The target is an Smr domain-containing protein from Eubacteriales.

Target sequence: MINRMDRVKRYGLDLSVDIHGMRAYAARCLLVQLLPLAARDRDAKVLIVIHGFHSGTVLRDMVRKELKSPFIKERRPGMTDGQTILVLNKKKQGPYL

Starting minibinder sequence: DIDDLFYAAYEAKSEETLRPIFEELEEILLKEASEDDSEEVKEMMEDFFEEFEEFIRERREQQ

Backbone model:
């Protein structure tokens, strides 16, 4: 199963998603689905992506360097190398996926 | 590039523009996915296409 919306959690007023251990194509699809929803969320200003880095950097590099979305205003390193903070573009509307 | 295609899908203004984007996305994803996930990839791409298409219609109706 590649649809993992069960990995999405409320984190304070913001949202988090844990993509560690996922294949890159599945993580991309999850983030494509999640980002427009997060952008329209009443409270969330950021999406915290937990991707890891110890077993390889494929997911980290995908999130930090490769992923392109009009719902990402800015990318910041998280508190650890295993996390990336995506500042949401709250002014962009998108589909309900 | 898969990321360019998803970005273009978000920006598409017509179903005619959107359809070839999702056809190419599905092709790429089916090559990257395991055979066990192939049907789920196809179903997900159909669902995405329908929701992006509806979003295009909603924007048109609001103008």
């Amino acid at each position: 199963m590649i649809n993992r919306m069960d990995r999405v959690k409320r984190y304070g007023l913001d949202l988090s998603v844990d993509i560690h251990g996922m294949r890159a194509y599945a993580a991309r699809c999850l983030l494509v689905q999640l980002l427009p929803l997060a952008a329209r969320d009443r409270d969330a200003k950021v999406l915290i992506v937990i991707h890891g880095f110890h077993s390889g950097t494929v997911l980290r590099d995908m999130v930090r360097k490769e992923l392109k979305s009009p719902f990402i205003k800015e990318r910041r390193p998280g508190m650890t190398d295993g996390q990336t903070i995506l500042v949401l573009n709250k002014k962009k509307q998108g589909p309900y996926l | 590039d898969i990321d360019d295609l998803f970005y273009a899908a978000y920006e598409a203004k017509s179903e005619e523009t959107l359809r070839p984007i999702f056809e190419e996305l599905e092709e790429i994803l089916l090559k990257e996915a395991s055979e066990d996930d192939s049907e789920e990839v196809k179903e997900m791409m159909e669902d995405f296409f329908e929701e992006f298409e509806e979003f295009i219609r909603e924007r048109r109706e609001q103008q």

All structures and changes in binding described here are computed predictions, not measurements.

## Design 1: Glu51 to Thr

The Glu51 to Thr variant shows greatly reduced predicted binding. In helix 3 of the binder, Glu51 rests against the target's Tyr96 and Leu97. With the shorter, branched threonine, the binder docks differently, and position 51 hydrogen-bonds to the target's Arg4 and Gln33. These bonds apparently do not make up for the original fit. The starting design remains the parent sequence, on which the next replacement is made.

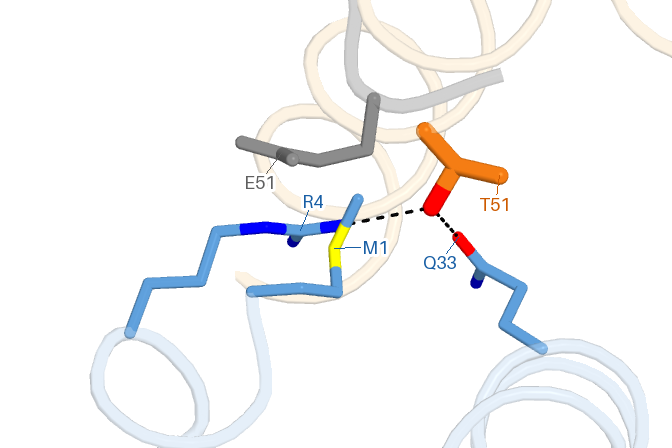
Glu51 to Thr, with the old binder laid onto the new pose, the old side chain gray, the new one orange, and target Met1, Arg4 and Gln33 blue. Here and below, any dashes link polar atoms that lie close in one sampled model; a bond that most other predictions lack is treated as absent in the text.

## Design 2: Glu32 to Leu

The binder bearing Glu32 to Leu is predicted to stick far worse than the parent sequence. Glu32, in helix 2, lies against the target's Tyr25. Leucine might seem a natural partner for an aromatic ring, but the variant cannot be placed reliably on the target, which suggests that a hydrophobic side chain is not enough here.

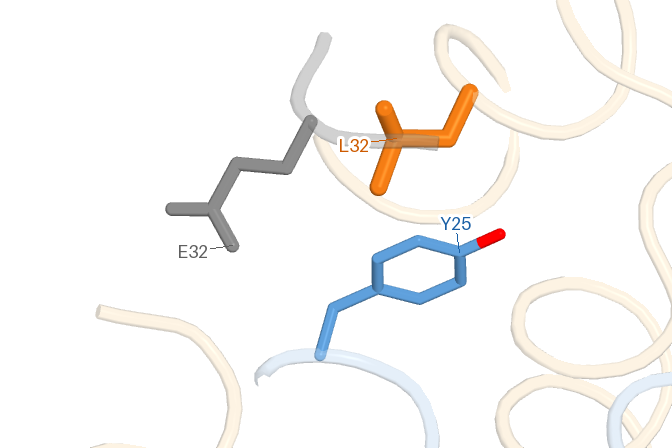
Glu32 to Leu beside target Tyr25, with the variant laid onto the parent's pose.

## Design 3: Phe55 to Tyr

As a result of Phe55 to Tyr, predicted affinity is neither clearly gained nor lost. Either ring, projecting from helix 3, sits against the target's Gln93, Gly94 and Pro95, and tyrosine adds a hydrogen bond to the backbone of Gln93. A polar group gives up water to form such a bond, so gain and cost may cancel. Phe55 stays.

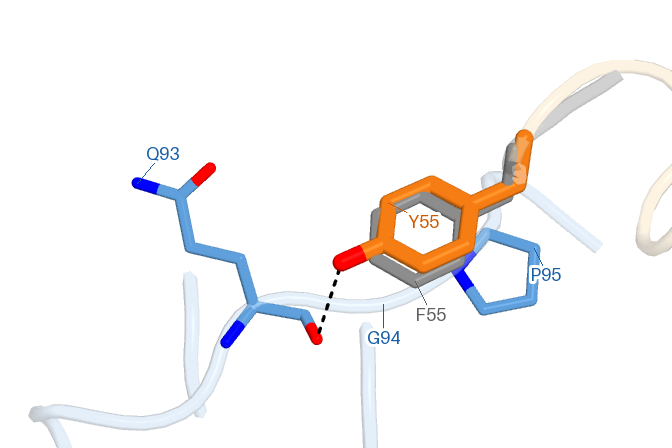
Phe55 to Tyr with target Gln93, Gly94 and Pro95.

## Design 4: Asp3 to Gly

Modelling Asp3 to Gly suggests much poorer binding. Asp3, in helix 1, forms a salt bridge with the target's Arg28 and contacts its Glu66, Leu67 and Lys68. Glycine only grazes Glu66 and Lys68. Removing a negative charge next to Glu66 could relieve repulsion, but the lost bridge and packing probably matter more.

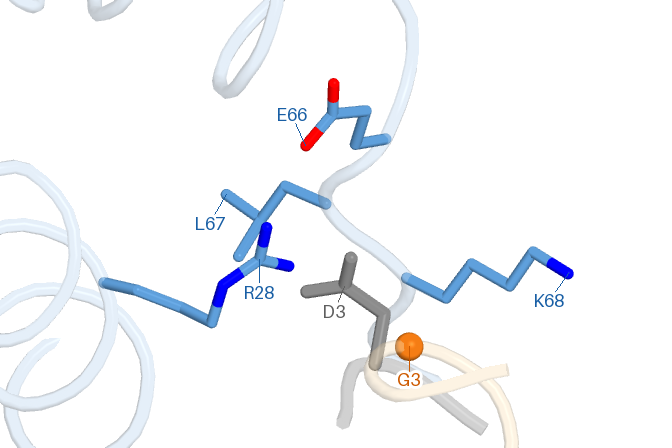
Asp3 to Gly with target Arg28, Glu66, Leu67 and Lys68.

## Design 5: Asp3 to Glu

Against the target, the Asp3 to Glu variant is expected to perform far worse than the parent sequence. The charge is preserved, yet no dependable bound arrangement emerges. Length therefore seems to matter too: an extra methylene may misplace the carboxylate between the target's attractive Arg28 and repulsive Glu66.

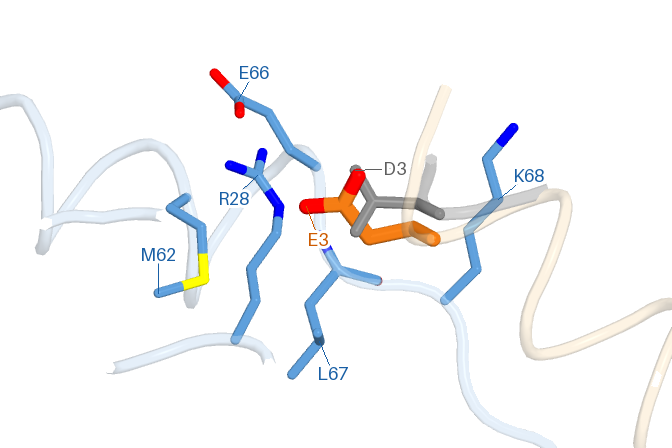
Asp3 to Glu, overlaid on the parent's pose, with target Arg28, Met62, Glu66, Leu67 and Lys68.

## Design 6: Phe48 to Arg

Compared with the parent sequence, Phe48 to Arg produces much looser predicted binding. From helix 3, Phe48 meets the target's Val32, Gln33 and Leu97. The arginine variant has no convincing docking geometry. A flexible, charged side chain is probably a poor substitute for a broad ring on this largely nonpolar patch.

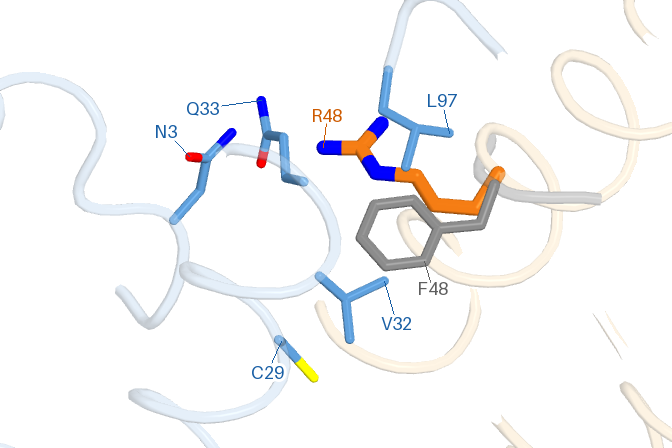
Phe48 to Arg, overlaid on the parent's pose, with target residues including Val32, Gln33 and Leu97.

## Design 7: Glu51 to Leu

The Glu51 to Leu variant shows sharply reduced computed binding. Glutamate's neighbours on the target, Tyr96 and Leu97, look suitable for leucine, but the binder's placement becomes uncertain. Since threonine also fares badly, glutamate's reach or charge may be needed, although the contacts do not show which.

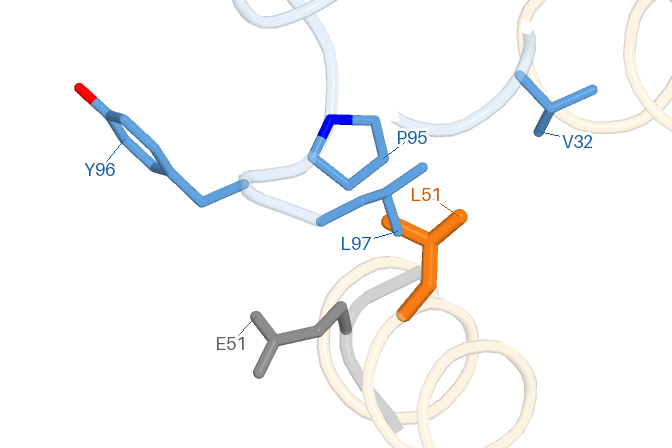
Glu51 to Leu, overlaid on the parent's pose, with target Val32, Pro95, Tyr96 and Leu97.

## Design 8: Phe6 to Tyr

The binder bearing Phe6 to Tyr is expected to hold the target far less well than the parent sequence. Phe6, in helix 1, makes a nonpolar contact with the target's Val32. Adding just a hydroxyl leaves no trustworthy model of the complex, perhaps because that group lacks room or a hydrogen-bonding partner.

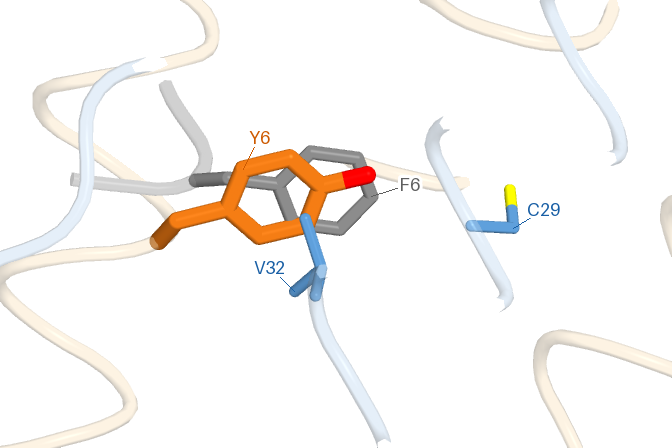
Phe6 to Tyr with target Cys29 and Val32.

## Design 9: Glu32 to Ala

As a result of Glu32 to Ala, much predicted affinity is lost. Alanine removes most of the side chain that meets the target's Tyr25, and the binder finds no well-defined position. Taken with the leucine result, this suggests that the site benefits from glutamate's combination of length and a charged tip.

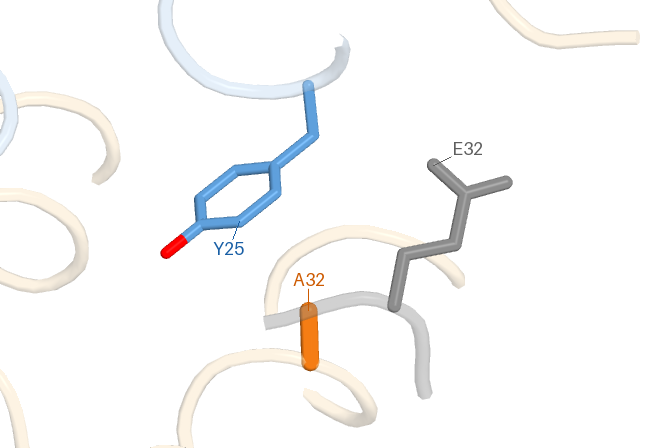
Glu32 to Ala, overlaid on the parent's pose, beside target Tyr25.

## Design 10: Ala33 to Gly

Modelling Ala33 to Gly points to far poorer binding. Ala33, in the loop after helix 2, also touches the target's Tyr25. Glycine removes the methyl group and allows more backbone motion, and either change could explain why the docking becomes unreliable.

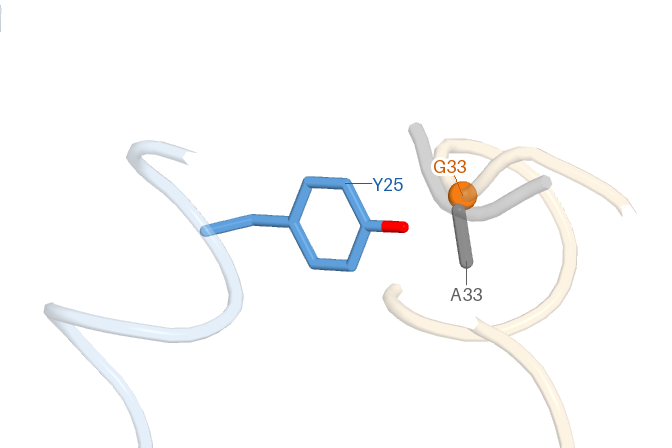
Ala33 to Gly beside target Tyr25.

## Design 11: Ala33 to Lys

The Ala33 to Lys variant performs far worse than the parent sequence in the prediction. A long, charged chain replaces the methyl beside the target's Tyr25, and again the complex is poorly defined. With both a smaller and a larger residue disfavored, alanine appears to provide a close fit.

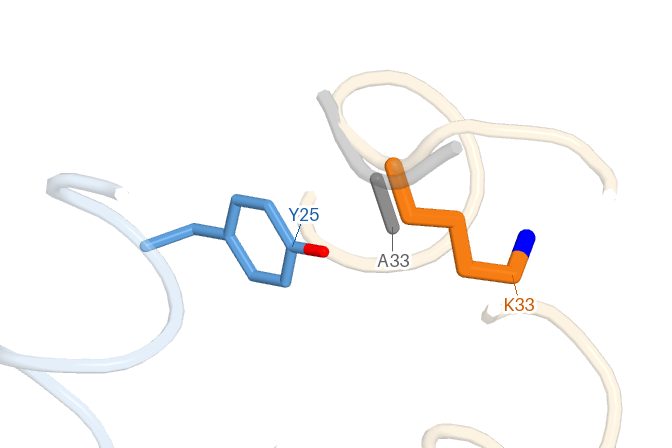
Ala33 to Lys, overlaid on the parent's pose, beside target Tyr25.

## Design 12: Asp47 to Asn

Compared with the parent sequence, Asp47 to Asn produces tighter predicted binding. Asp47, in helix 3, has no persistent contact with the target, and asparagine only brushes the target's Leu97. Elsewhere, binder Tyr10 gains contact with target Pro95 and the backbone of binder Ser34 hydrogen-bonds to target Tyr25, while binder Asp3 loses touch with target Leu67.

The same Tyr10 and Ser34 contacts also appear with Phe55 to Tyr, without benefit, so they do not readily explain the gain. Removing a charge near a nonpolar part of the interface may be what helps. The Asn47 variant becomes the parent sequence.

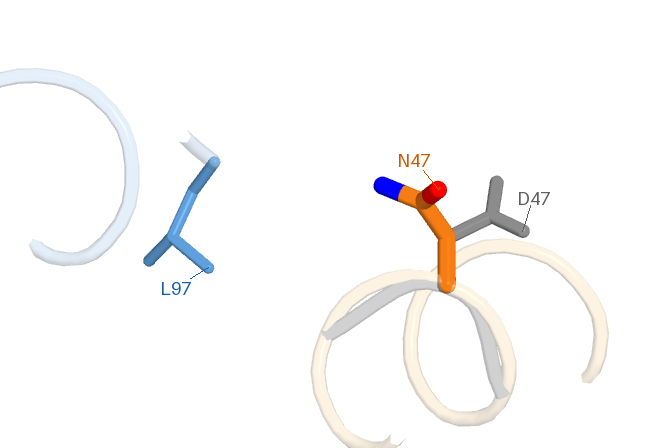
Asp47 to Asn beside target Leu97.

## Design 13: Glu51 to Thr, with Asn47 present

The Glu51 to Thr variant of the new parent sequence shows greatly reduced predicted binding. Where glutamate lies against the target's Tyr96 and Leu97, threonine this time yields no credible bound structure. Asn47, one helical turn away, does not rescue the replacement, and Glu51 stays.

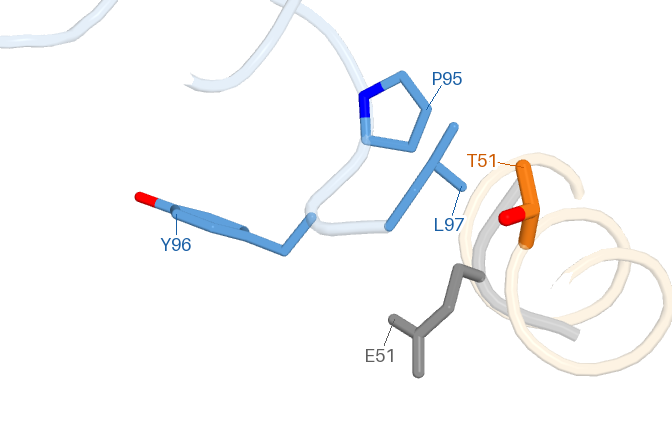
Glu51 to Thr, overlaid on the parent's pose, with target Pro95, Tyr96 and Leu97.

## Design 14: Glu46 to Arg

The binder bearing Glu46 to Arg is predicted to stick far worse than the parent sequence. Glu46, in helix 3, makes no lasting contact with the target, yet reversing its charge leaves the docking uncertain. The contacts do not explain this. One possibility is weaker long-range attraction between the acidic binder and the basic target.

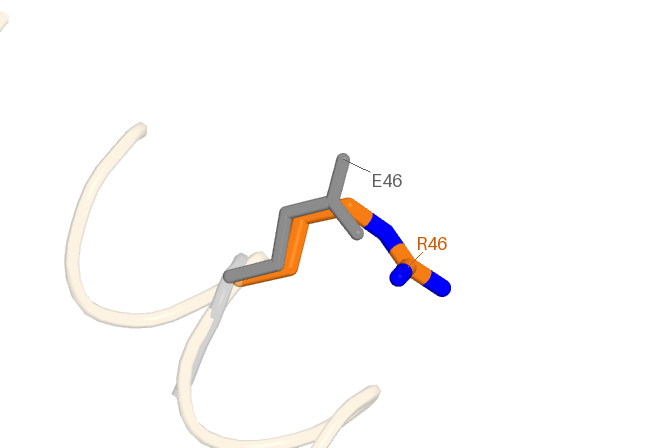
Glu46 to Arg, overlaid on the parent's pose, with no target residue near enough to draw.

## Design 15: Phe48 to Leu

As a result of Phe48 to Leu, computed affinity falls steeply. Leucine keeps the position hydrophobic, but the binder no longer settles clearly on the target. Together with the arginine result, this suggests that the surface formed by the target's Val32, Gln33 and Leu97 needs the ring's size and flat shape.

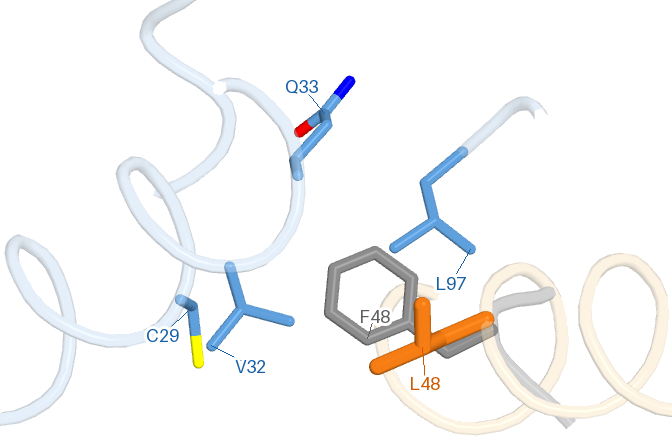
Phe48 to Leu, overlaid on the parent's pose, with target Cys29, Val32, Gln33 and Leu97.

## Design 16: Tyr10 to Phe

Modelling Tyr10 to Phe suggests better binding. In the parent sequence, Tyr10 of helix 1 hydrogen-bonds to the backbone of the target's Val32 and contacts its Pro70, Phe71 and Pro95. Phenylalanine gives up the bond, keeps those contacts, and also nestles against the target's Val32, Pro36 and Leu97. The pocket is nonpolar, so fuller packing plausibly outweighs the hydrogen bond.

Elsewhere, binder Asp3 regains target Leu67, while binder Met44 and Phe48 lose contact with target Asn3 and Val32, respectively. Phe10 is kept.

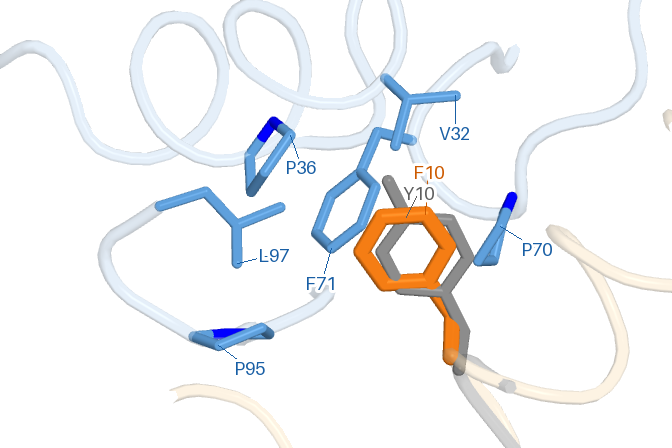
Tyr10 to Phe with target Val32, Pro36, Pro70, Phe71, Pro95 and Leu97.

## The resulting binder

The best design carries Asp47 to Asn and Tyr10 to Phe, and is predicted to bind far better than the starting design, with a confidently modelled interface.

Final sequence: DIDDLFYAAFEAKSEETLRPIFEELEEILLKEASEDDSEEVKEMMENFFEEFEEFIRERREQQ

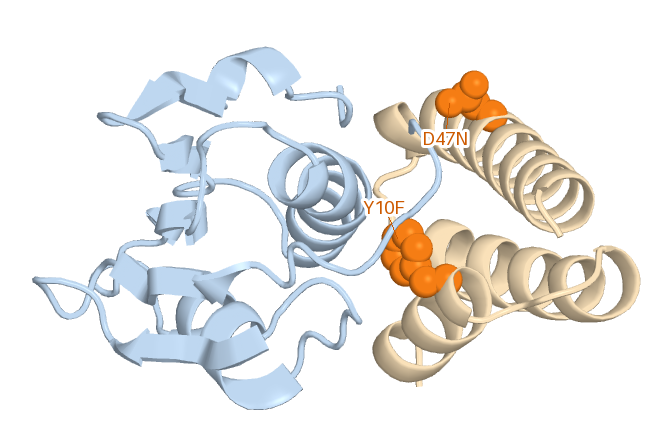
The whole final complex, with the target pale blue, the binder pale orange, and side chains that differ from the start as orange spheres.

## What the target wants from a binder

The predictions favor a nonpolar, aromatic centre: binder Phe6 against target Val32, binder Phe10 in the proline-rich pocket around target Phe71, and binder Phe48 against target Gln33 and Leu97. They disfavor a ring hydroxyl at positions 6 and 10, and leucine or arginine at 48. Position 55, where a hydroxyl can reach the target's backbone, accepts phenylalanine or tyrosine.

Around this centre, they favor binder Asp3 for the salt bridge to target Arg28, binder Glu32 and Ala33 beside target Tyr25, and binder Glu51 against target Tyr96 and Leu97. Every replacement tried at these positions is strongly disfavored, even the conservative Asp3 to Glu. The modelled salt bridges from binder Asp4 and Glu11 to target Lys68 and Lys92 are untested.

Residues with little direct contact also count. The predictions favor neutral asparagine over aspartate at binder position 47, but argue against turning the neighbouring Glu46 into arginine.